# Reading an antibody interface with a HicB family protein

The target is a HicB family protein from a Verrucomicrobiaceae bacterium: MVMKTYILIIEGDAVSGYSAYFPDVLGCVTAGDSLDEIRRLAAEALALHLEGDTAPPARSLAEILADPEVASDLDGSELYVPVAYDAEQFAAA

The starting binder is an antibody Fv: VH: EVQLVESGGGLVQPGGSLRLSCAASGFTINDVIIHWVRQAPGKGLEWVAYIIPYFGVTDYADSVKGRFTISADTSKNTAYLQMNSLRAEDTAVYYCSRQDFGRSKVTGLAYWGQGTLVTVSS VL: DIQMTQSPSSLSASVGDRVTITCRASQALGTALAWYQQKPGKAPKLLIYAADKLQSGVPSRFSGSGSGTDFTLTISSLQPEDFATYYCQSQVPPFTFGQGTKVEIK

Folding the sequences together gives this model.
């Protein structure tokens, strides 16, 4: 079992809705009306996005926040949620 | 009315343990981020830990990793800081504080408790 | 962890003076920076959040500016109740505070 932990960045609120993306998994985005929905949809999107592909490197939260391309888009209102992914199970398929 | 009330501080010997409580009222802790911030006598503010109770997400300052554990009991609307292997340098007033998240919200630490004093001494 | 460095560490000023305090972060924060005032024996009080947004109930003589790694708190005309210690803080993990700036009466 080889677990990688990707950081999900969630923005928005309950009124306007939430959107979320993984800085380390390009193009893996999701949207939803609640935090429960975001967590479920993000895990599904991550699994689907990486199906059949090599899992990209997963940076720590500190490394992501040090990346100026990520940091320039942040205003401090976001949530940072670790999401585990088992890269070995995918590779075995 | 929003309130945060810390309790559980006191005198403890080095190597000992102590559990602090942060009782919240006027809001649901599951909707916010809860922080612990400490201040040693005559010193500046030091961030200690946070929890996002909704997700069970926690993180800690390097100075306390492995020794302190933040947790929340949403049914009691209370956050906790379990402090183990205490050292003299952990002597401080410990505050809990609330951070909101989301667009158009005040995202600094706008709400603070009164603090509880922890003294680690022989 | 992020280093948050305030300048100066202390200053002496008179009522009516314009006071400027700077905060430098060791990594970019965008605008995710807050400023606090603290008086002895009291919990800190939020003054500014998101670098330049004034917290409700805070007098308009306080203002914030900056983005990225360099931030400034300005008190346009210092009042007797403004003699206190001021802290900057990252609003993103790991939420580090600056070391503080003590503003004293001259």
């Amino acid at each position: 079992m080889v677990m990688k932990t990707y950081i999900l960045i969630i923005e928005g609120d309950a009124v306007s809705g939430y959107s979320a993306y993984f800085p380390d998994v390009l193009g893996c985005v999701t949207a939803g009306d609640s935090l429960d929905e975001i967590r479920r949809l993000a895990a599904e999107a991550l699994a689907l996005h990486l199906e059949g592909d090599t899992a990209p490197p997963a940076r720590s939260l500190a490394e992501i926040l040090a990346d100026p391309e990520v940091a320039s888009d942040l205003d401090g209102s976001e949530l940072y949620v670790p999401v585990a992914y088992d890269a070995e199970q995918f590779a075995a398929a | 009315e929003v309130q945060l009330v810390e309790s559980g501080g006191g005198l403890v010997q080095p190597g000992g343990s102590l559990r602090l409580s942060c009782a919240a009222s006027g809001f649901t802790i599951n909707d916010v981020i809860i922080h612990w911030v400490r201040q040693a006598p005559g010193k500046g503010l030091e961030w200690v830990a946070y929890i996002i109770p909704y997700f069970g997400v926690t993180d800690y300052a390097d100075s306390v990793k492995g020794r302190f554990t933040i947790s929340a009991d949403t049914s009691k609307n209370t956050a906790y800081l379990q402090m183990n292997s205490l050292r003299a340098e952990d002597t401080a007033v410990y505050y809990c504080s609330r951070q909101d998240f989301g667009r158009s919200k005040v995202t600094g630490l706008a709400y603070w408790g009164q603090g509880t004093l922890v003294t680690v001494s022989s | 962890d992020i280093q948050m460095t305030q300048s100066p560490s202390s200053l002496s000023a008179s009522v009516g003076d314009r006071v400027t305090i700077t905060c430098r972060a060791s990594q970019a924060l965008g605008t995710a920076l807050a400023w606090y005032q603290q008086k002895p024996g009291k919990a800190p009080k939020l003054l500014i959040y998101a670098a330049d947004k004034l917290q409700s109930g805070v007098p308009s003589r306080f203002s914030g500016s900056g983005s990225g790694t360099d931030f400034t708190l300005t008190i346009s005309s210092l009042q007797p109740e403004d003699f206190a210690t001021y802290y900057c803080q990252s609003q993103v993990p790991p939420f580090t505070f600056g070391q503080g700036t003590k503003v004293e009466i001259k």

The site combines hydrophobic strand residues (Ile10, Leu79, Tyr80, Val81), helical patches around Leu35 and Leu65, and loops carrying Asp13 and Leu74 to Ser77. Binder residues are marked VH or VL, and unmarked residues belong to the target. Numbering is sequential along each chain.

Every structure and effect on binding here is computed, not measured, and reflects how a structure prediction model judges the interface. Each mutant is made from the incumbent, the best design so far, and compared with it.

## VL G30S

What happens when a CDR-L1 glycine becomes serine?

Result: The modelled interface deteriorates sharply. VL Gly30 only grazes Ala71 and Leu74, whereas serine rests against Leu74. The pose shifts, and VH Ile33 and VH Ile52 lose Leu79. This position may need glycine's small size or backbone freedom.

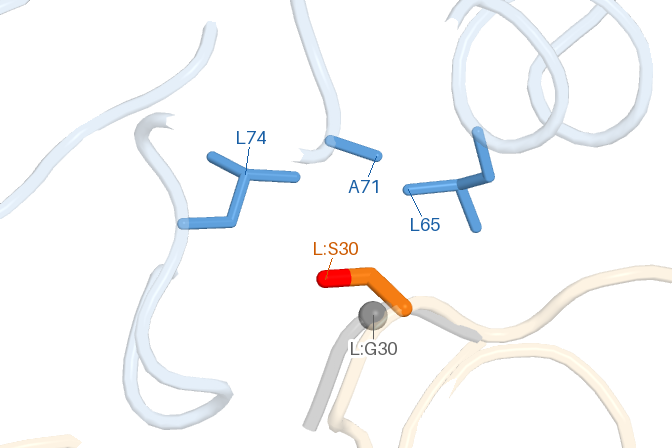
VL G30S near Ala71 and Leu74, with the old binder laid onto the new pose, the old side chain gray, the new orange and target residues blue. The close-ups each come from a single predicted structure, whose polar contacts are dashed; a bond that most other predictions lack is treated as absent in the text.

## VL G30T

How does threonine fare at the same position?

Result: The modelled interface deteriorates, though less severely. Threonine presses against Ala71 and Leu74, but VH Val57 loses Val81 and VL Pro93 loses Leu65. Since the larger replacement does less harm, bulk alone cannot explain both outcomes; lost flexibility may contribute.

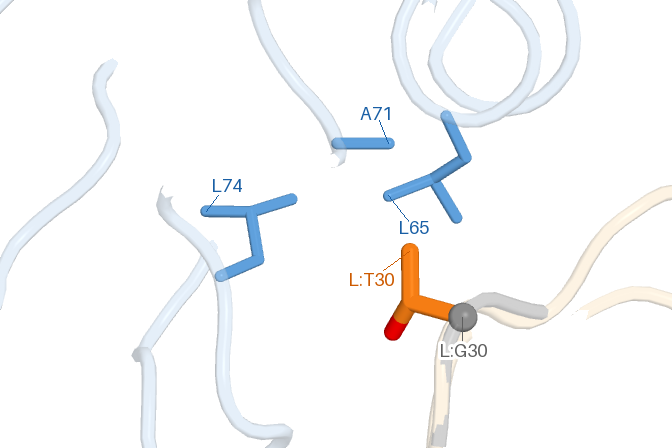
VL G30T beside Ala71 and Leu74, with the old binder overlaid on the new pose.

## VH V57K

What if a CDR-H2 valine becomes lysine?

Result: A large deterioration follows in the model. Valine lies against Val81 and Pro82, while the lysine mutant cannot be placed reliably. A long, charged side chain probably suits this nonpolar patch poorly.

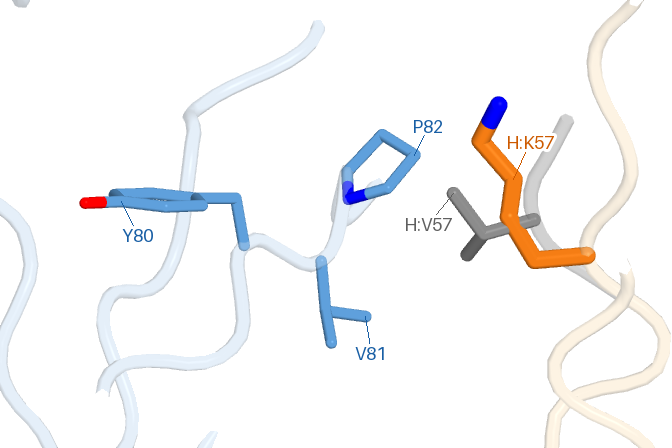
VH V57K with Tyr80, Val81 and Pro82.

## VH Y54W

What does a larger aromatic ring do in CDR-H2?

Result: The modelled interface deteriorates greatly. Tyrosine touches Leu35 and hydrogen-bonds to the side chain and backbone of Asp36. Tryptophan lacks the hydroxyl and, in a shifted pose, takes over Ile10, Leu35 and Leu79 from VH Phe55. It seems to sacrifice a polar anchor while displacing its neighbour.

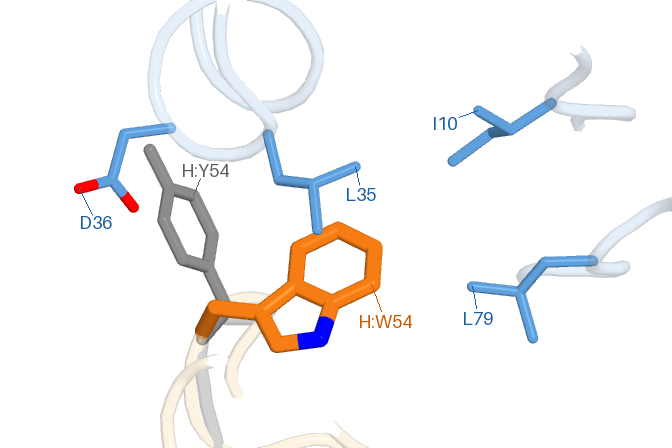
VH Y54W among Ile10, Leu35, Asp36 and Leu79, with the old binder superposed on the new pose.

## VL Q27F

What comes of replacing a CDR-L1 glutamine with phenylalanine?

Result: The modelled interface improves, and this mutant becomes the incumbent. Glutamine meets Ala66, while the ring also reaches Leu65, plausibly covering more of this nonpolar helix surface. Changes elsewhere may matter too: VL Val92 gains Leu65 and the VH Ser104 backbone bonds to Asp13, although VH Phe55 loses Leu79.

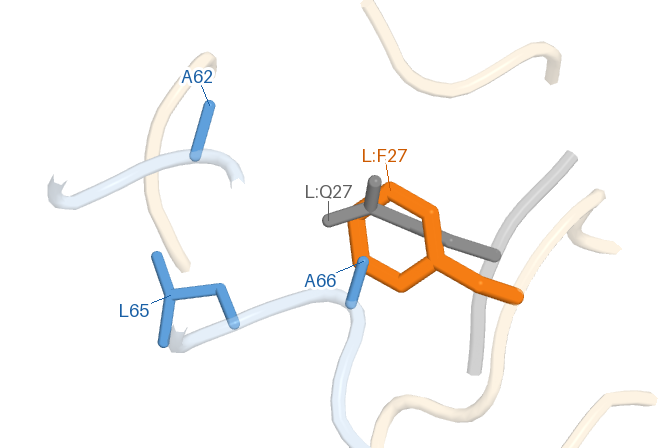
VL Q27F beside Ala62, Leu65 and Ala66.

## VH R103S

Suppose a CDR-H3 arginine shrinks to serine: what follows?

Result: The modelled interface holds level, and the incumbent stays. A salt bridge with Glu11 gives way to a hydrogen bond with Asp13, so one polar contact may offset the other.

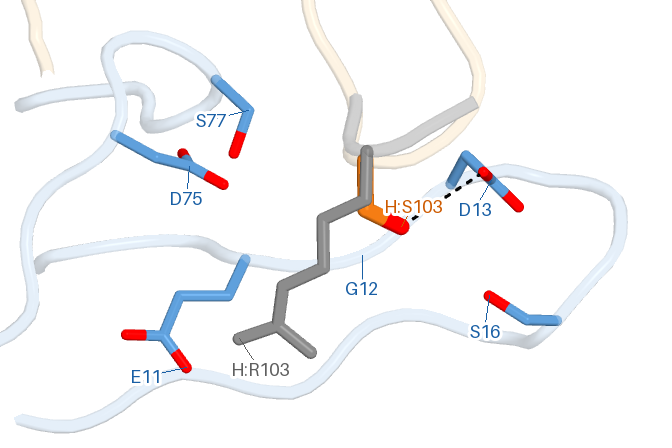
VH R103S near Glu11 and Asp13.

## VH T107E

How is a glutamate received further along CDR-H3?

Result: The modelled interface deteriorates severely. Threonine sits against Gly76 and Ser77, whereas glutamate finds no lasting partner. Besides losing that fit, its negative charge may be repelled by nearby Asp75.

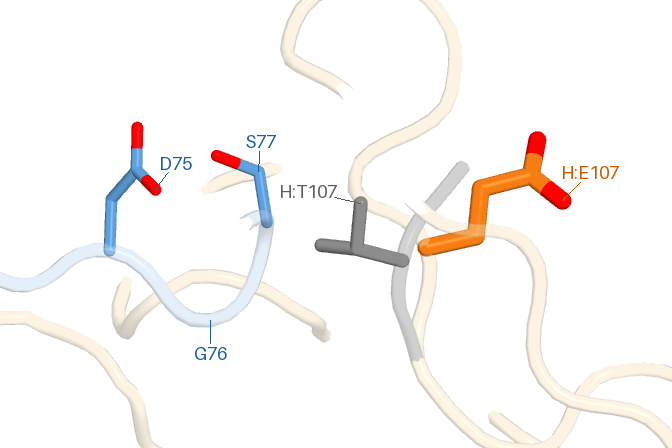
VH T107E by Asp75, Gly76 and Ser77.

## VL P93A

What happens when alanine replaces a CDR-L3 proline?

Result: The model shows a steep deterioration. Proline nestles among Leu61, Leu65 and Tyr80, but with alanine no dependable pose emerges. The ring probably both fills this hydrophobic patch and holds the loop in shape.

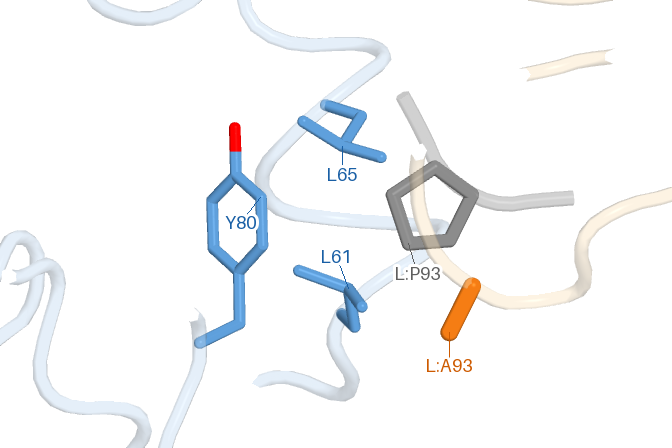
VL P93A with Leu61, Leu65 and Tyr80.

## VH I33Y

How does tyrosine compare with isoleucine in CDR-H1?

Result: The modelled interface is essentially unchanged, so isoleucine stays. Both residues contact Leu79, and tyrosine adds a hydrogen bond to the Glu78 backbone. That bond may only repay the cost of removing water from its partners.

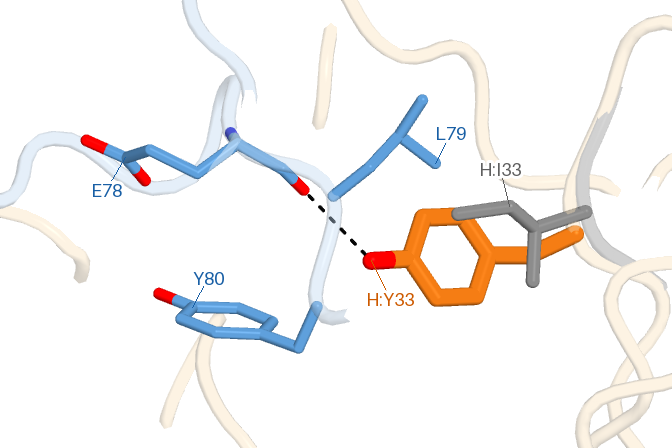
VH I33Y next to Glu78 and Leu79.

## VH S104G

What if a CDR-H3 serine loses its side chain?

Result: The modelled interface neither improves nor deteriorates, and serine is retained. Serine hydrogen-bonds to Asp13 through both backbone and side chain, while glycine makes no consistent contact. These bonds apparently contribute little on balance.

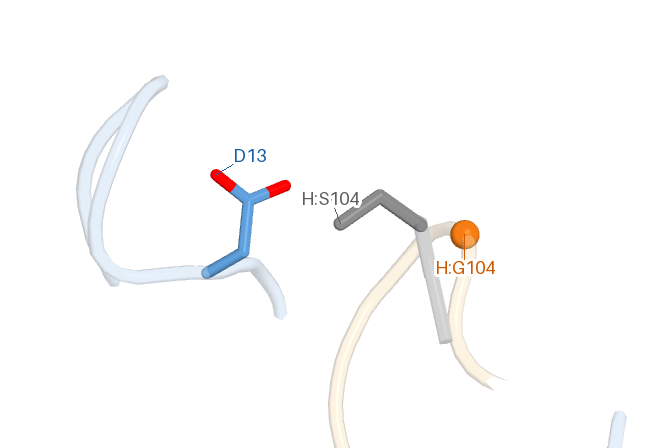
VH S104G near Asp13.

## VL A32N

What does asparagine do in place of a CDR-L1 alanine?

Result: It makes the modelled interface deteriorate sharply. Alanine fits against Asp75, but asparagine merely brushes Gly76. VH Ser104 also loses Asp13, and VH Thr107 loses Ser77, suggesting that the larger polar group disturbs how the loops meet.

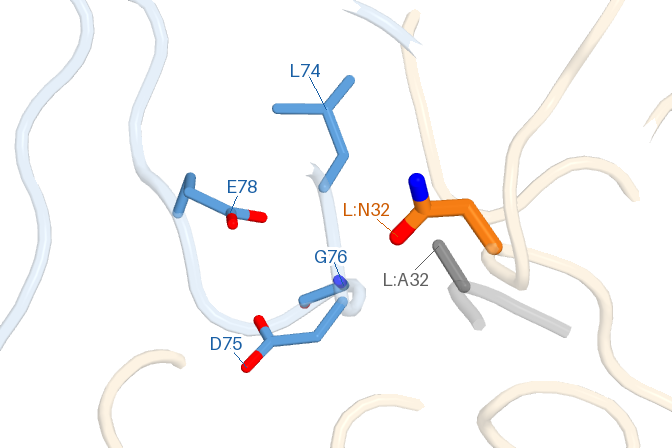
VL A32N beside Leu74, Asp75 and Gly76.

## VL V92R

What follows when a CDR-L3 valine becomes arginine?

Result: The modelled interface improves, giving a new incumbent, VL Q27F + VL V92R. Arginine keeps valine's contact with Leu65, extends to Leu74 and hydrogen-bonds to the Leu65 backbone. VL Ala32 gains Leu74 as well. The likely advantage is reach, with a nonpolar stem for the leucines and a polar tip for the backbone.

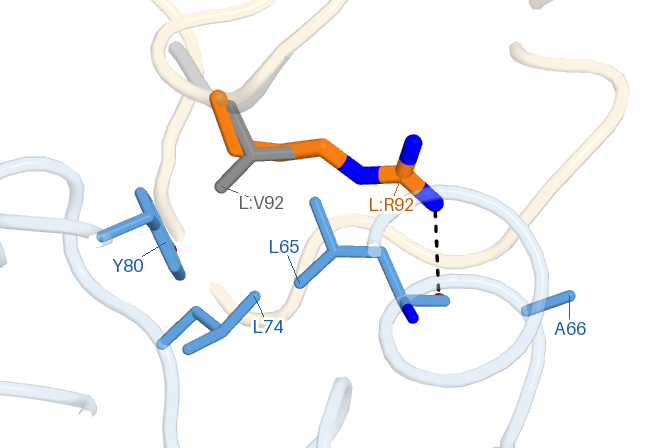
VL V92R among Leu65, Ala66, Leu74 and Tyr80.

## VL A32L

How does leucine fare where asparagine was tried?

Result: The modelled interface deteriorates. Leucine keeps alanine's contacts with Leu74 and Asp75 and adds Gly76. Elsewhere, VH Arg103 gains bonds to Gly12 and Asp13, while VH Ser104 loses its bonds to Asp13 and VH Tyr54 its bond to Arg39. Both replacements suggest that room here is limited, whatever the polarity.

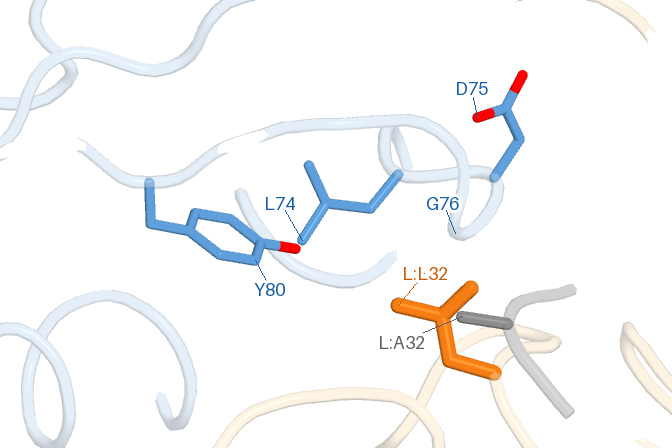
VL A32L with Leu74, Asp75 and Gly76.

## VH R103S

What does this mutation do now that VL Arg92 is present?

Result: Once more the modelled interface is about as good, and the incumbent stands. The same exchange of a Glu11 salt bridge for an Asp13 hydrogen bond occurs, supporting the idea that this charge is dispensable.

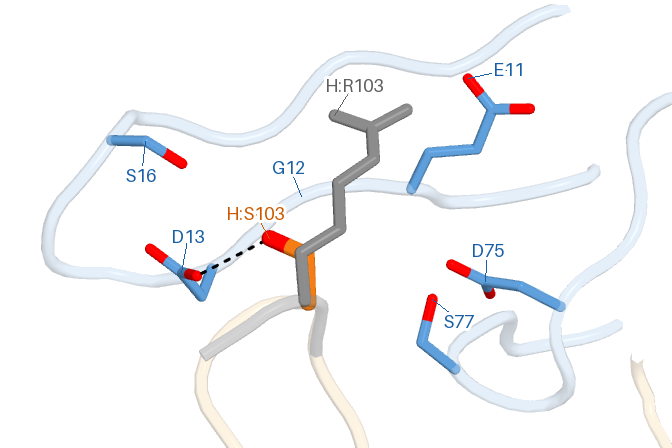
VH R103S alongside Glu11, Gly12 and Asp13.

## VL T31K

What if a CDR-L1 threonine becomes lysine?

Result: The modelled interface holds steady, so the mutation is not kept. The backbone-to-backbone hydrogen bond with Leu74 persists, while threonine's side-chain bond to that residue is traded for packing against Asp75. Despite the opposite charges, no salt bridge appears.

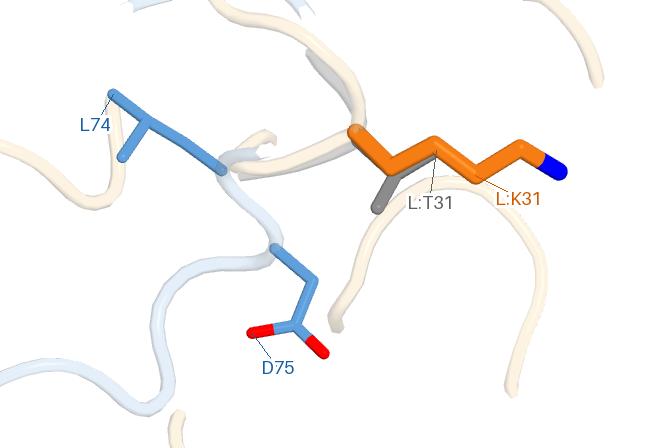
VL T31K next to Leu74 and Asp75.

## VL T31F

And what about phenylalanine there?

Result: The modelled interface again stays level, and threonine remains. Like lysine, phenylalanine gives up the side-chain bond, leans on Asp75 and preserves the backbone bond to Leu74. The main chain seems to do the work here.

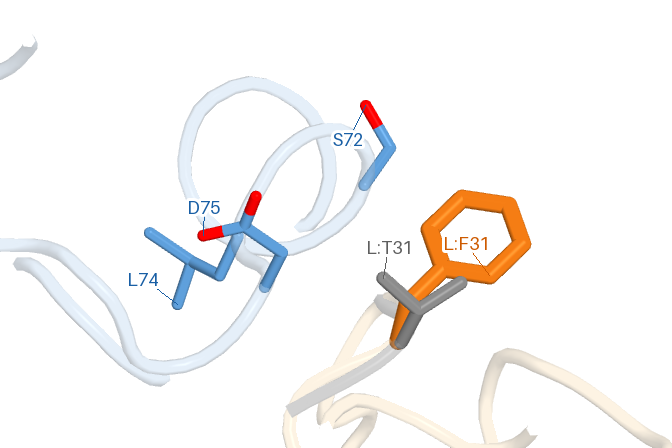
VL T31F near Ser72, Leu74 and Asp75.

## What does this target want?

The best design is VL Q27F + VL V92R, whose interface is confidently predicted and greatly improved over the start in the model: VH: EVQLVESGGGLVQPGGSLRLSCAASGFTINDVIIHWVRQAPGKGLEWVAYIIPYFGVTDYADSVKGRFTISADTSKNTAYLQMNSLRAEDTAVYYCSRQDFGRSKVTGLAYWGQGTLVTVSS VL: DIQMTQSPSSLSASVGDRVTITCRASFALGTALAWYQQKPGKAPKLLIYAADKLQSGVPSRFSGSGSGTDFTLTISSLQPEDFATYYCQSQRPPFTFGQGTKVEIK

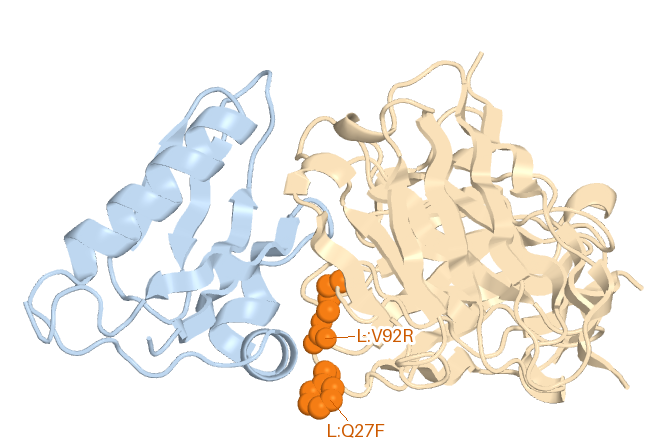
The whole final complex, with the target pale blue, the binder pale orange and the side chains of VL Q27F + VL V92R as orange spheres.

The predictions favor hydrophobic cover for the strands and adjoining helices. VH Ile33, VH Ile52 and VH Phe101 meet Leu79, VH Phe55 meets Ile10 and Leu35, VH Val57 covers Val81 and Pro82, and VL Pro93 sits among Leu61, Leu65 and Tyr80. They also favor VH Tyr54 for bonding to Asp36, aromatic VL Phe27 against Ala66, and long VL Arg92 spanning Leu65 and Leu74.

Along the stretch from Ala71 to Ser77, the model prefers compact residues: VL Gly30, VL Ala32 and VH Thr107. It tolerates the replacements tried at VL Thr31, VH Ile33, VH Arg103 and VH Ser104, so an added or missing hydrogen bond is by itself a poor guide. The predictions argue against enlarging the compact residues, placing lysine at VH Val57, exchanging VH Tyr54 for tryptophan, or removing the ring of VL Pro93.